The target was a peptide ABC transporter substrate-binding protein from Cyanophyceae, possibly a single domain of it.

Target sequence: MPEADWKRFRQVRESALERLCQRVLEECQAISADPSRSAYDRYLAIYELIHERDRDIANGFNNPRRSTAVIQLSILRSLDLVTPEEVAQFSPPIQAATTIGL

Starting minibinder sequence: KKKKKKRKKRKRRRDRAMIMFFINQQEDFARQLAENPKYSEDVRELMKLLKEIREAVETGNYEEAIEIVQSDEFLEIMAKLAEAAKKQ

Co-folded model of the target and the binder:
Amino acid sequence: MPEADWKRFRQVRESALERLCQRVLEECQAISADPSRSAYDRYLAIYELIHERDRDIANGFNNPRRSTAVIQLSILRSLDLVTPEEVAQFSPPIQAATTIGL
Amino acid sequence: KKKKKKRKKRKRRRDRAMIMFFINQQEDFARQLAENPKYSEDVRELMKLLKEIREAVETGNYEEAIEIVQSDEFLEIMAKLAEAAKKQ
């Protein structure tokens, strides 16, 4: 990954992590408030959600390296964690290489 | 019995999981585009590269897997399929 795109990735990654965590917290609130499920089912659903999202964090955010940044940016885009304005900050080859058929 | 080093296994687990997640996402992308036969040759080329990445991961050669992702061949096919995805 080119130096300029690597700097942009590090900035975007920080914002994307906040978006993911905020989304997860909102999902937990919705599950906790769901009157159609027993308390035990809501507890299990929240537990499974957090563990699943923790794997997403590990894959897309942990140990960022310049050599893996294309892979990680592709993951973040596939999770809808990167805004169109942020995508536009990357060079055209990186934008194209990280496009996912959503 | 093959030797396993806990330090090497933990590092490999991180890279393996990240690369496998990426591969699975690109395969899903390719399957969506394969519904249009216009792109079937490009989809086949992407799937071939994904298999090479998967094989490198399975043999523990994560440097090779990452190098394939950064290759001109991979970037070019992704760019071509990204244009195709805009039309869908």

All structures, and every verdict on whether binding rose, fell or held, were computed rather than measured.

## Candidate 1: I66L

In the I66L variant, the binder's predicted hold on the target was stronger. In the binder's third helix, both isoleucine and leucine lay against target Ser67 and Thr68, so the contacts did not explain the gain. Leucine branches farther from the backbone and may have suited the helix or the surface better. This candidate became the reference.

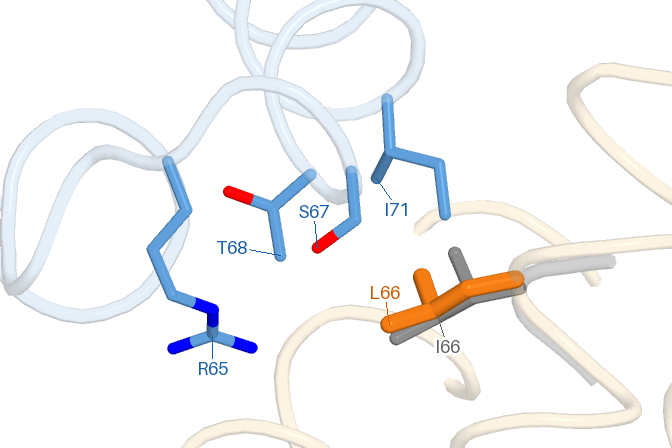
I66L near target Ser67, Thr68 and Ile71, with the old side chain gray, the new one orange and target residues blue. In every panel, a dashed line is a polar contact in that particular model; the text goes by what most predictions agree on, which may be fewer bonds.

## Candidate 2: I19Y, Q26Y, A79V

Modeling suggested that, upon I19Y, Q26Y and A79V, the binder lost much of its affinity. In the reference, binder Gln26 rested on target Ile100, while Ile19 and Ala79 only grazed target Ile71 and Ala96. All three side chains grew, possibly crowding the interface, but the complex could not be modeled reliably and no single cause emerged. The reference stood.

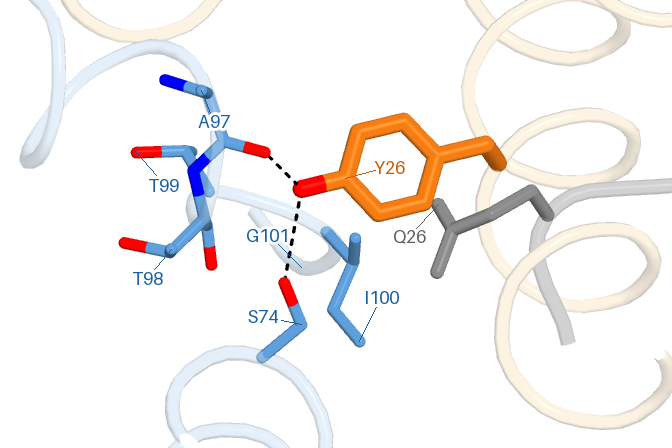
Q26Y near target Ser74, Ala97 and Ile100.

## Candidate 3: L81I

As for L81I, the binder was predicted to end up binding about as well as before. In the fourth helix, leucine had just brushed target Ile100, and isoleucine settled against it. The closer nonpolar contact brought no evident benefit, and Leu81 was kept.

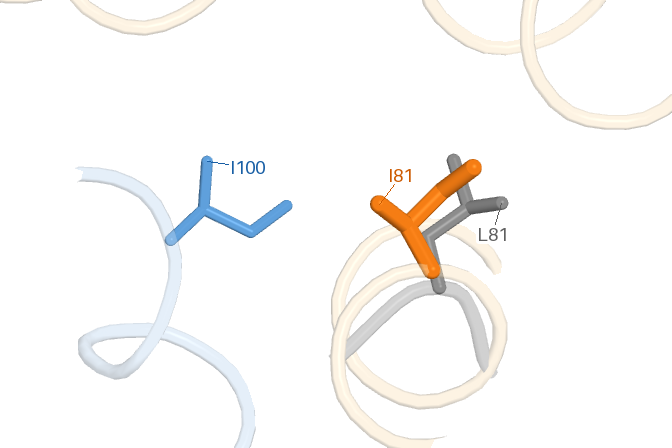
L81I beside target Ile100.

## Candidate 4: D15G

Carrying D15G, the binder was expected to bind less readily. Asp15, in its first helix, had formed a salt bridge with target Arg65. Glycine cannot pair with a charge and also tends to loosen helices; either might have mattered, as the variant had no dependable placement on the target. The substitution was dropped.

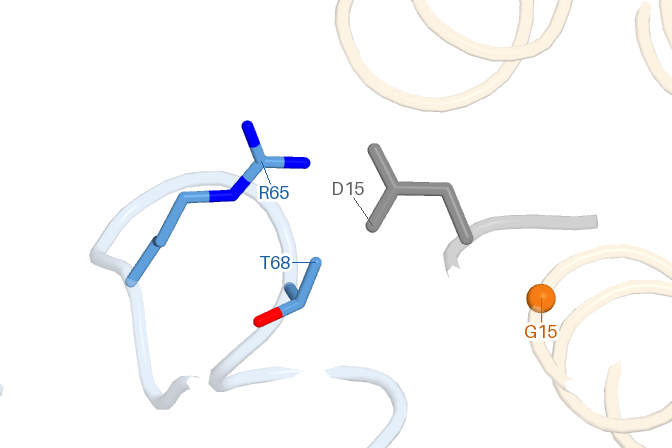
D15G near target Arg65 and Thr68.

## Candidate 5: A17L, F22M

The model suggested that A17L with F22M left affinity far lower than before. Binder Ala17 had skimmed target Asn59, and the ring of Phe22 had lain on target Ile71 and Ser74. The new binding geometry was uncertain. Flexible methionine may have replaced the flat ring poorly, or leucine may have lacked room. Neither was retained.

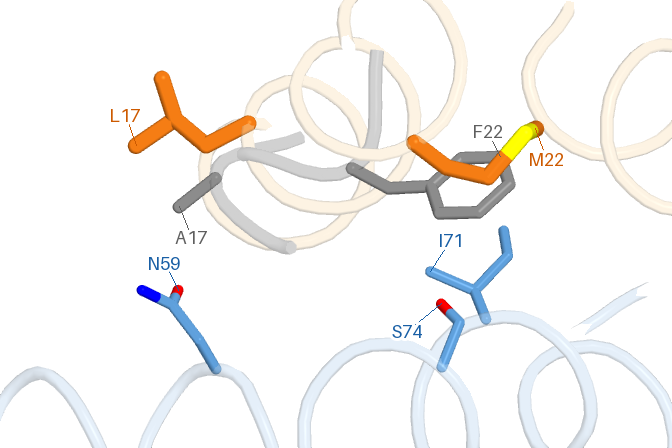
F22M and A17L with target Asn59, Ile71 and Ser74.

## Candidate 6: Q26F, L66S, L75M

Together, Q26F, L66S and L75M seemed to hurt predicted binding severely. Binder Gln26 had met target Ile100, Leu66 had covered target Ser67 and Thr68, and Leu75 had lightly touched target Ala97. No trustworthy complex emerged. Trading Leu66 for a small polar residue was a plausible cause, though inseparable from the other substitutions. The reference was unchanged.

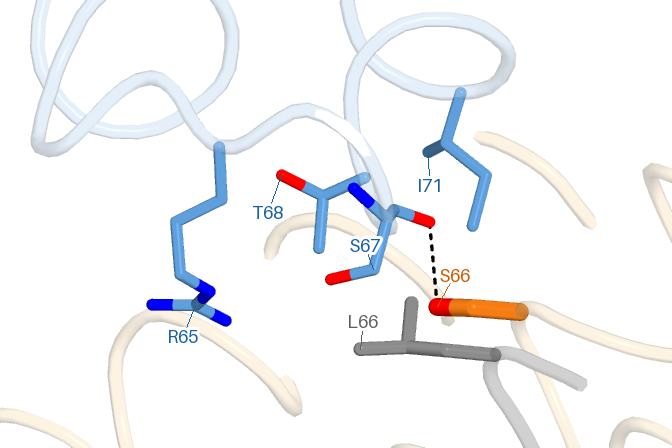
L66S near target Ser67, Thr68 and Ile71.

## Candidate 7: D15W

In the D15W variant, the binder's computed grip on the target was weaker. Tryptophan removed the charge that had paired with target Arg65 and put a bulky ring in its place. With the binder's position unresolved, poor accommodation of that ring remained only a possibility. Asp15 stayed.

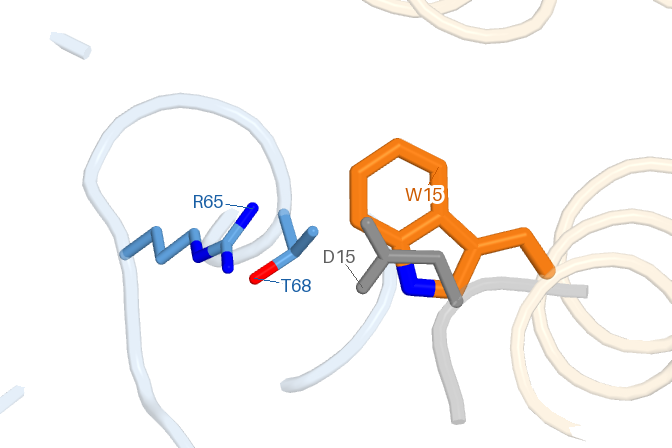
D15W near target Arg65 and Thr68.

## Candidate 8: L66A

Modeling indicated that, upon L66A, the binder lost affinity. The variant could not be placed with confidence, but alanine was probably too short to cover target Ser67 and Thr68 as leucine had. Since alanine favors helices, lost surface contact was a likelier cause than a weakened helix. Leu66 was retained.

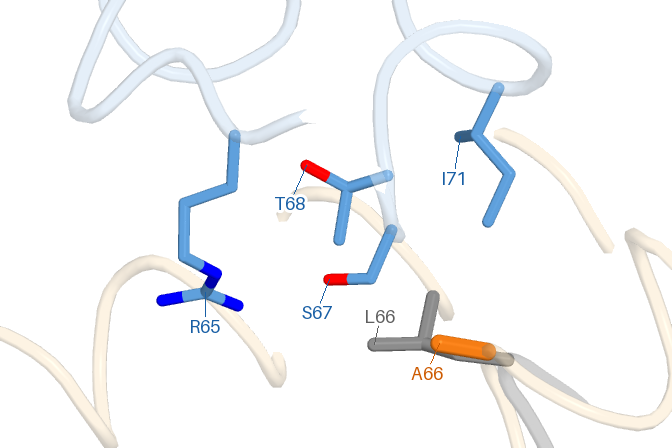
L66A near target Ser67, Thr68 and Ile71.

## Candidate 9: F21W, F22Y

With F21W and F22Y, the binder ended up binding far better in the model. Binder Phe21 had contacted target Asn59 and Ile75; the broader tryptophan left Asn59 and spanned Ser74, Ile75, Ser78 and Ile100. Tyr22 kept the old ring's contacts with target Ile71 and Ser74 and added a hydrogen bond to the backbone of Ala97, presumably through its hydroxyl.

Elsewhere, binder Ile19, Gln25 and Leu75 gained contact with target Ile71, Ile100 and Ile94, respectively, while binder Ala82 lost target Thr99. Wider aromatic coverage and a polar anchor could both have contributed. The pair entered the reference together.

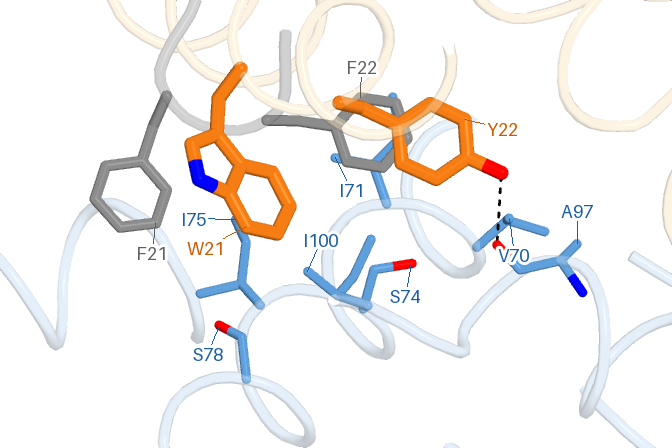
F21W and F22Y among target Ile71, Ser74, Ile75, Ser78, Ala97 and Ile100.

## Candidate 10: Q25E

Bearing Q25E, the binder was predicted to bind as before. Glutamine and glutamate, nearly identical in shape, both leaned on target Ile100 from the first helix. That contact apparently depended little on charge. The reference kept Gln25.

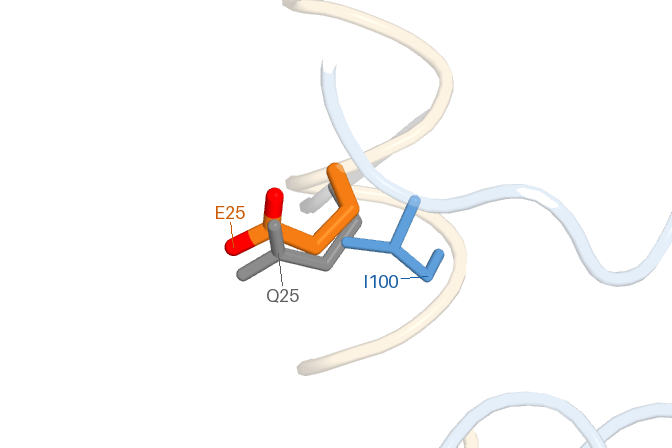
Q25E beside target Ile100.

## Candidate 11: D15S, L66M, Q70I

The model suggested that D15S, L66M and Q70I left affinity about where it was. Binder Ser15 gave up the salt bridge to target Arg65, while Met66 preserved the contacts with Ser67 and Thr68. Binder Ile70 lost glutamine's hydrogen bond to the backbone of target Met1, but kept Ser67 and reached Val70. Binder Met18 lost target Thr68, and binder Lys11 no longer sat near the like charge of Arg65.

Reduced repulsion and new nonpolar contact may have offset the losses. The salt bridge was thus dispensable in this setting, but the reference remained.

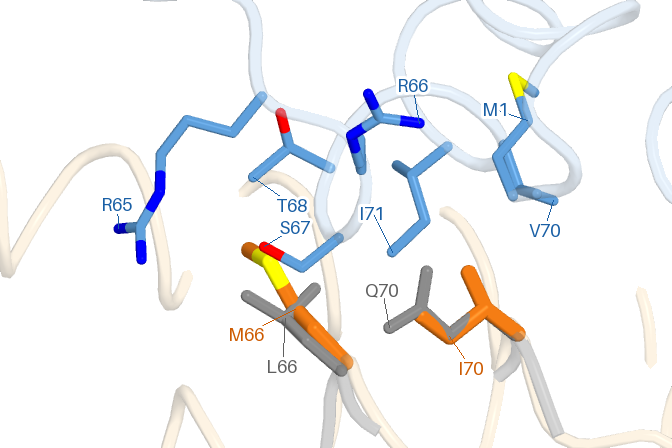
Q70I and L66M near target Met1, Ser67, Thr68 and Val70.

## Candidate 12: W21F, L75Y, A79S

The combination of W21F, L75Y and A79S appeared to do great harm to modeled binding. Of tryptophan's target partners, binder Phe21 retained only Ile75. Binder Tyr75 extended from target Ile94 to Val70, Pro93 and Ala97, while Ser79, like alanine, hardly reached Pro93 and Ala96. Binder Gln25 gained a hydrogen bond to target Ser74, and binder Phe29 met target Gly101.

These additions did not rescue the candidate, which was set aside. Losing tryptophan's coverage was a reasonable explanation, although Tyr75 might also have fitted poorly.

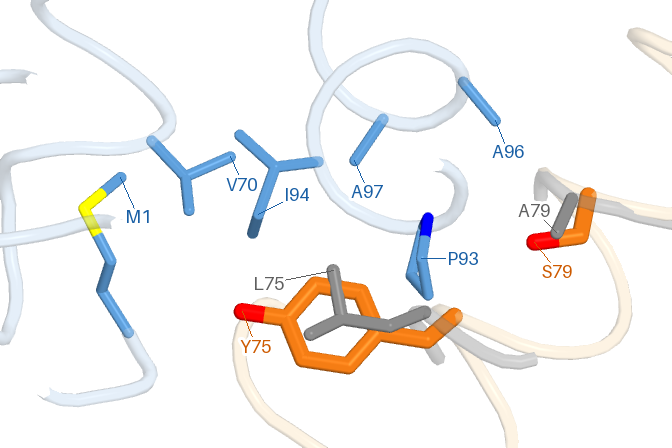
L75Y and A79S near target Val70, Pro93, Ile94, Ala96 and Ala97.

## Candidate 13: K6P, M18L, E35R

In the variant with K6P, M18L and E35R, the predicted hold on the target was stronger. Binder Leu18 kept methionine's contacts with target Thr68 and Ile71 and exchanged Gln72 for Asn59. Positions 6, in a loop, and 35, in the first helix, made no lasting target contact before or after. Binder Arg14 gained a hydrogen bond to the backbone of target Asn62, while binder Ile19 and Val69 drew away from target Ile71.

As the only substitution at the interface, M18L was the most direct explanation, but it was never tested alone. All three passed into the reference.

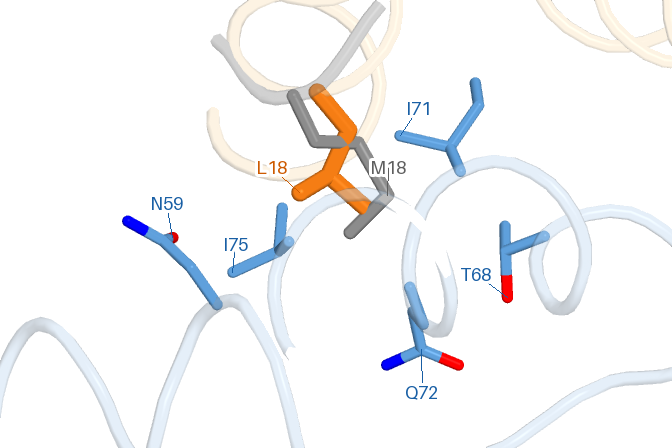
M18L among target Asn59, Thr68, Ile71 and Gln72.

## Candidate 14: M78A

Modeling suggested that M78A cost the binder affinity. From the fourth helix, methionine had stretched across target Ala96 and Ala97; alanine reached only Ala97. Such small target side chains probably needed a long partner to cover them. Met78 was kept.

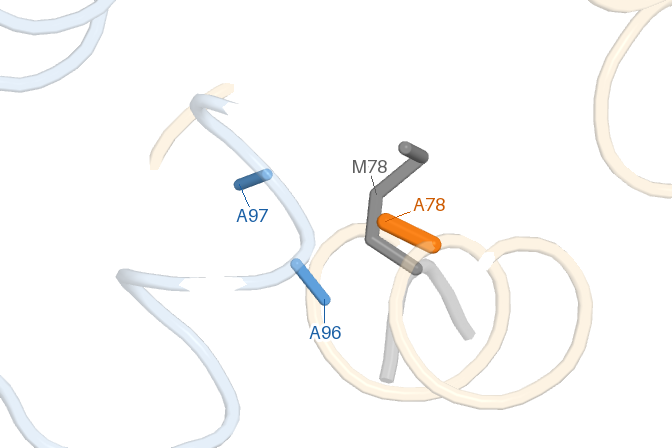
M78A opposite target Ala96 and Ala97.

## Candidate 15: I19V, Y22L, L66F

As for I19V, Y22L and L66F, the binder ended up with far poorer predicted binding. Binder Leu22 held on to target Ile71 but lost tyrosine's contacts with Val70 and Ser74 and its hydrogen bond to Ala97. Binder Val19 remained marginal to Ile71, and Phe66 added Ile71 to its target partners Ser67 and Thr68. Binder Leu18 and Val69 also picked up target Gln72 and Ile71, respectively.

Removing tyrosine was the most visible loss, though strain from Phe66 could not be excluded. The reference stood.

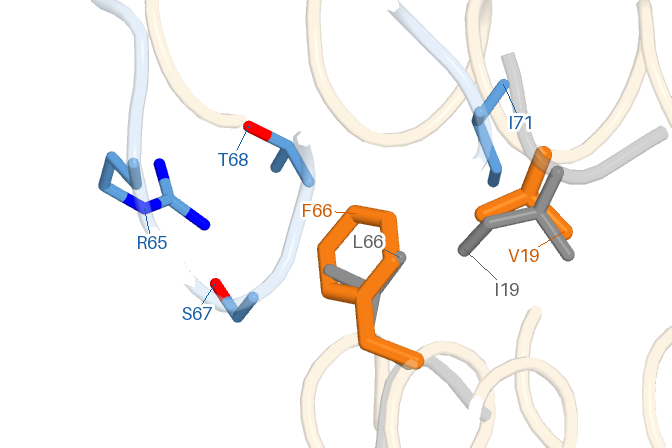
L66F and I19V near target Ser67, Thr68 and Ile71.

## Candidate 16: N36R

With N36R, the binder was expected to engage the target as readily as before. Neither asparagine nor arginine at this loop position made a persistent target contact, so the added charge presumably had no partner. It was not adopted.

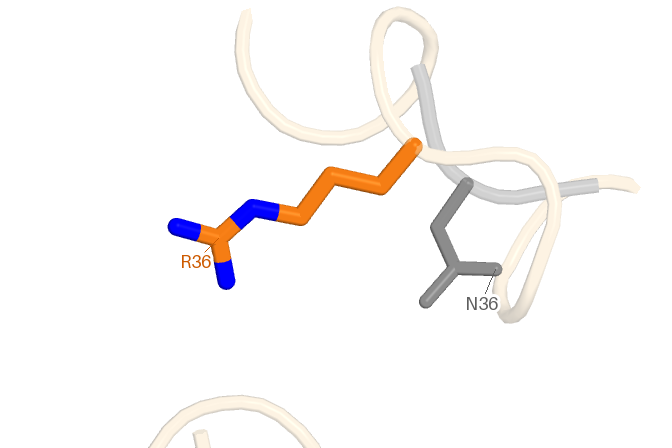
N36R, with no target residue close enough to be drawn.

## Candidate 17: K11Q, E45M, A65G

The model suggested that K11Q, E45M and A65G left affinity essentially unchanged. Binder Lys11 had lain against target Arg65 despite their shared positive charge; glutamine instead formed a hydrogen bond with target Asn63. Binder Arg14, however, lost its bond to the backbone of target Asn62, so the effects may have canceled. Binder positions 45 and 65 stayed clear of the target. The reference was retained.

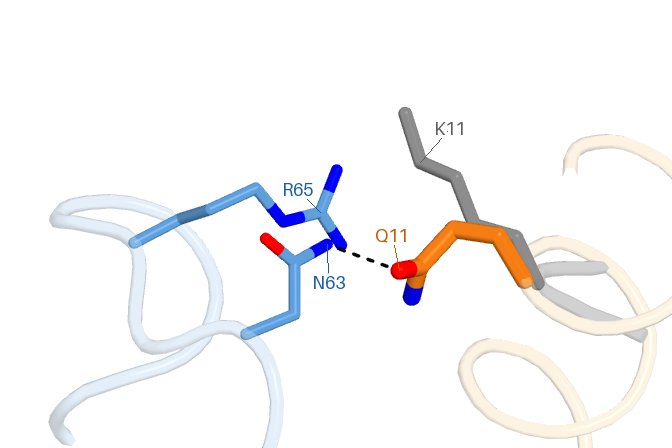
K11Q near target Asn63 and Arg65.

## The resulting design

Candidate 13 was the best overall, carrying K6P, M18L, F21W, F22Y, E35R and I66L. It was predicted to bind far better than the starting design, with a confidently modeled interface.

Final sequence: KKKKKPRKKRKRRRDRALIMWYINQQEDFARQLARNPKYSEDVRELMKLLKEIREAVETGNYEEALEIVQSDEFLEIMAKLAEAAKKQ

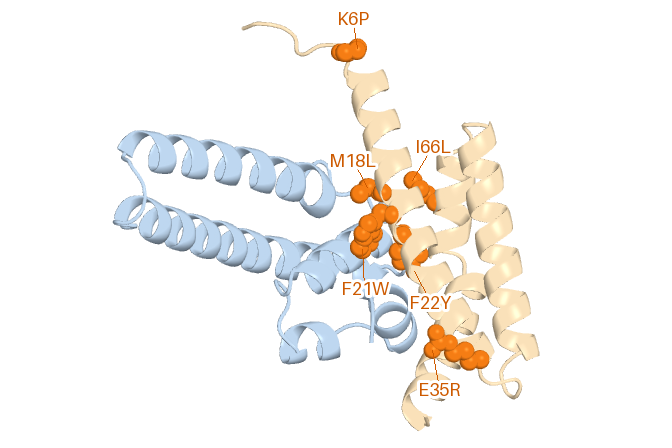
The whole final complex, with the target pale blue, the binder pale orange and side chains that differ from the start as orange spheres.

## What the target asked of a binder

The predictions favored a pair of large aromatics on the binder's first helix: Trp21 across target Ser74, Ile75, Ser78 and Ile100, and Tyr22 against target Val70, Ile71 and Ser74, hydrogen-bonded to the Ala97 backbone. Around them, they favored aliphatic side chains with sufficient reach: Leu18 by target Thr68 and Ile71, Leu66 over Ser67 and Thr68, and Met78 over Ala96 and Ala97.

Polar contacts appeared more negotiable. Binder Asp15 paired with target Arg65 and Gln70 bonded to the Met1 backbone, yet both could be replaced in a combination that also carried Met66. Modest changes at binder positions 25 and 81, or a new charge at 36, made little difference.

The predictions disfavored alanine at binder positions 66 and 78, and glycine or tryptophan at 15. On evidence from combined substitutions only, they also argued against shrinking the ring at 21, removing the ring at 22, or placing an aromatic at 26.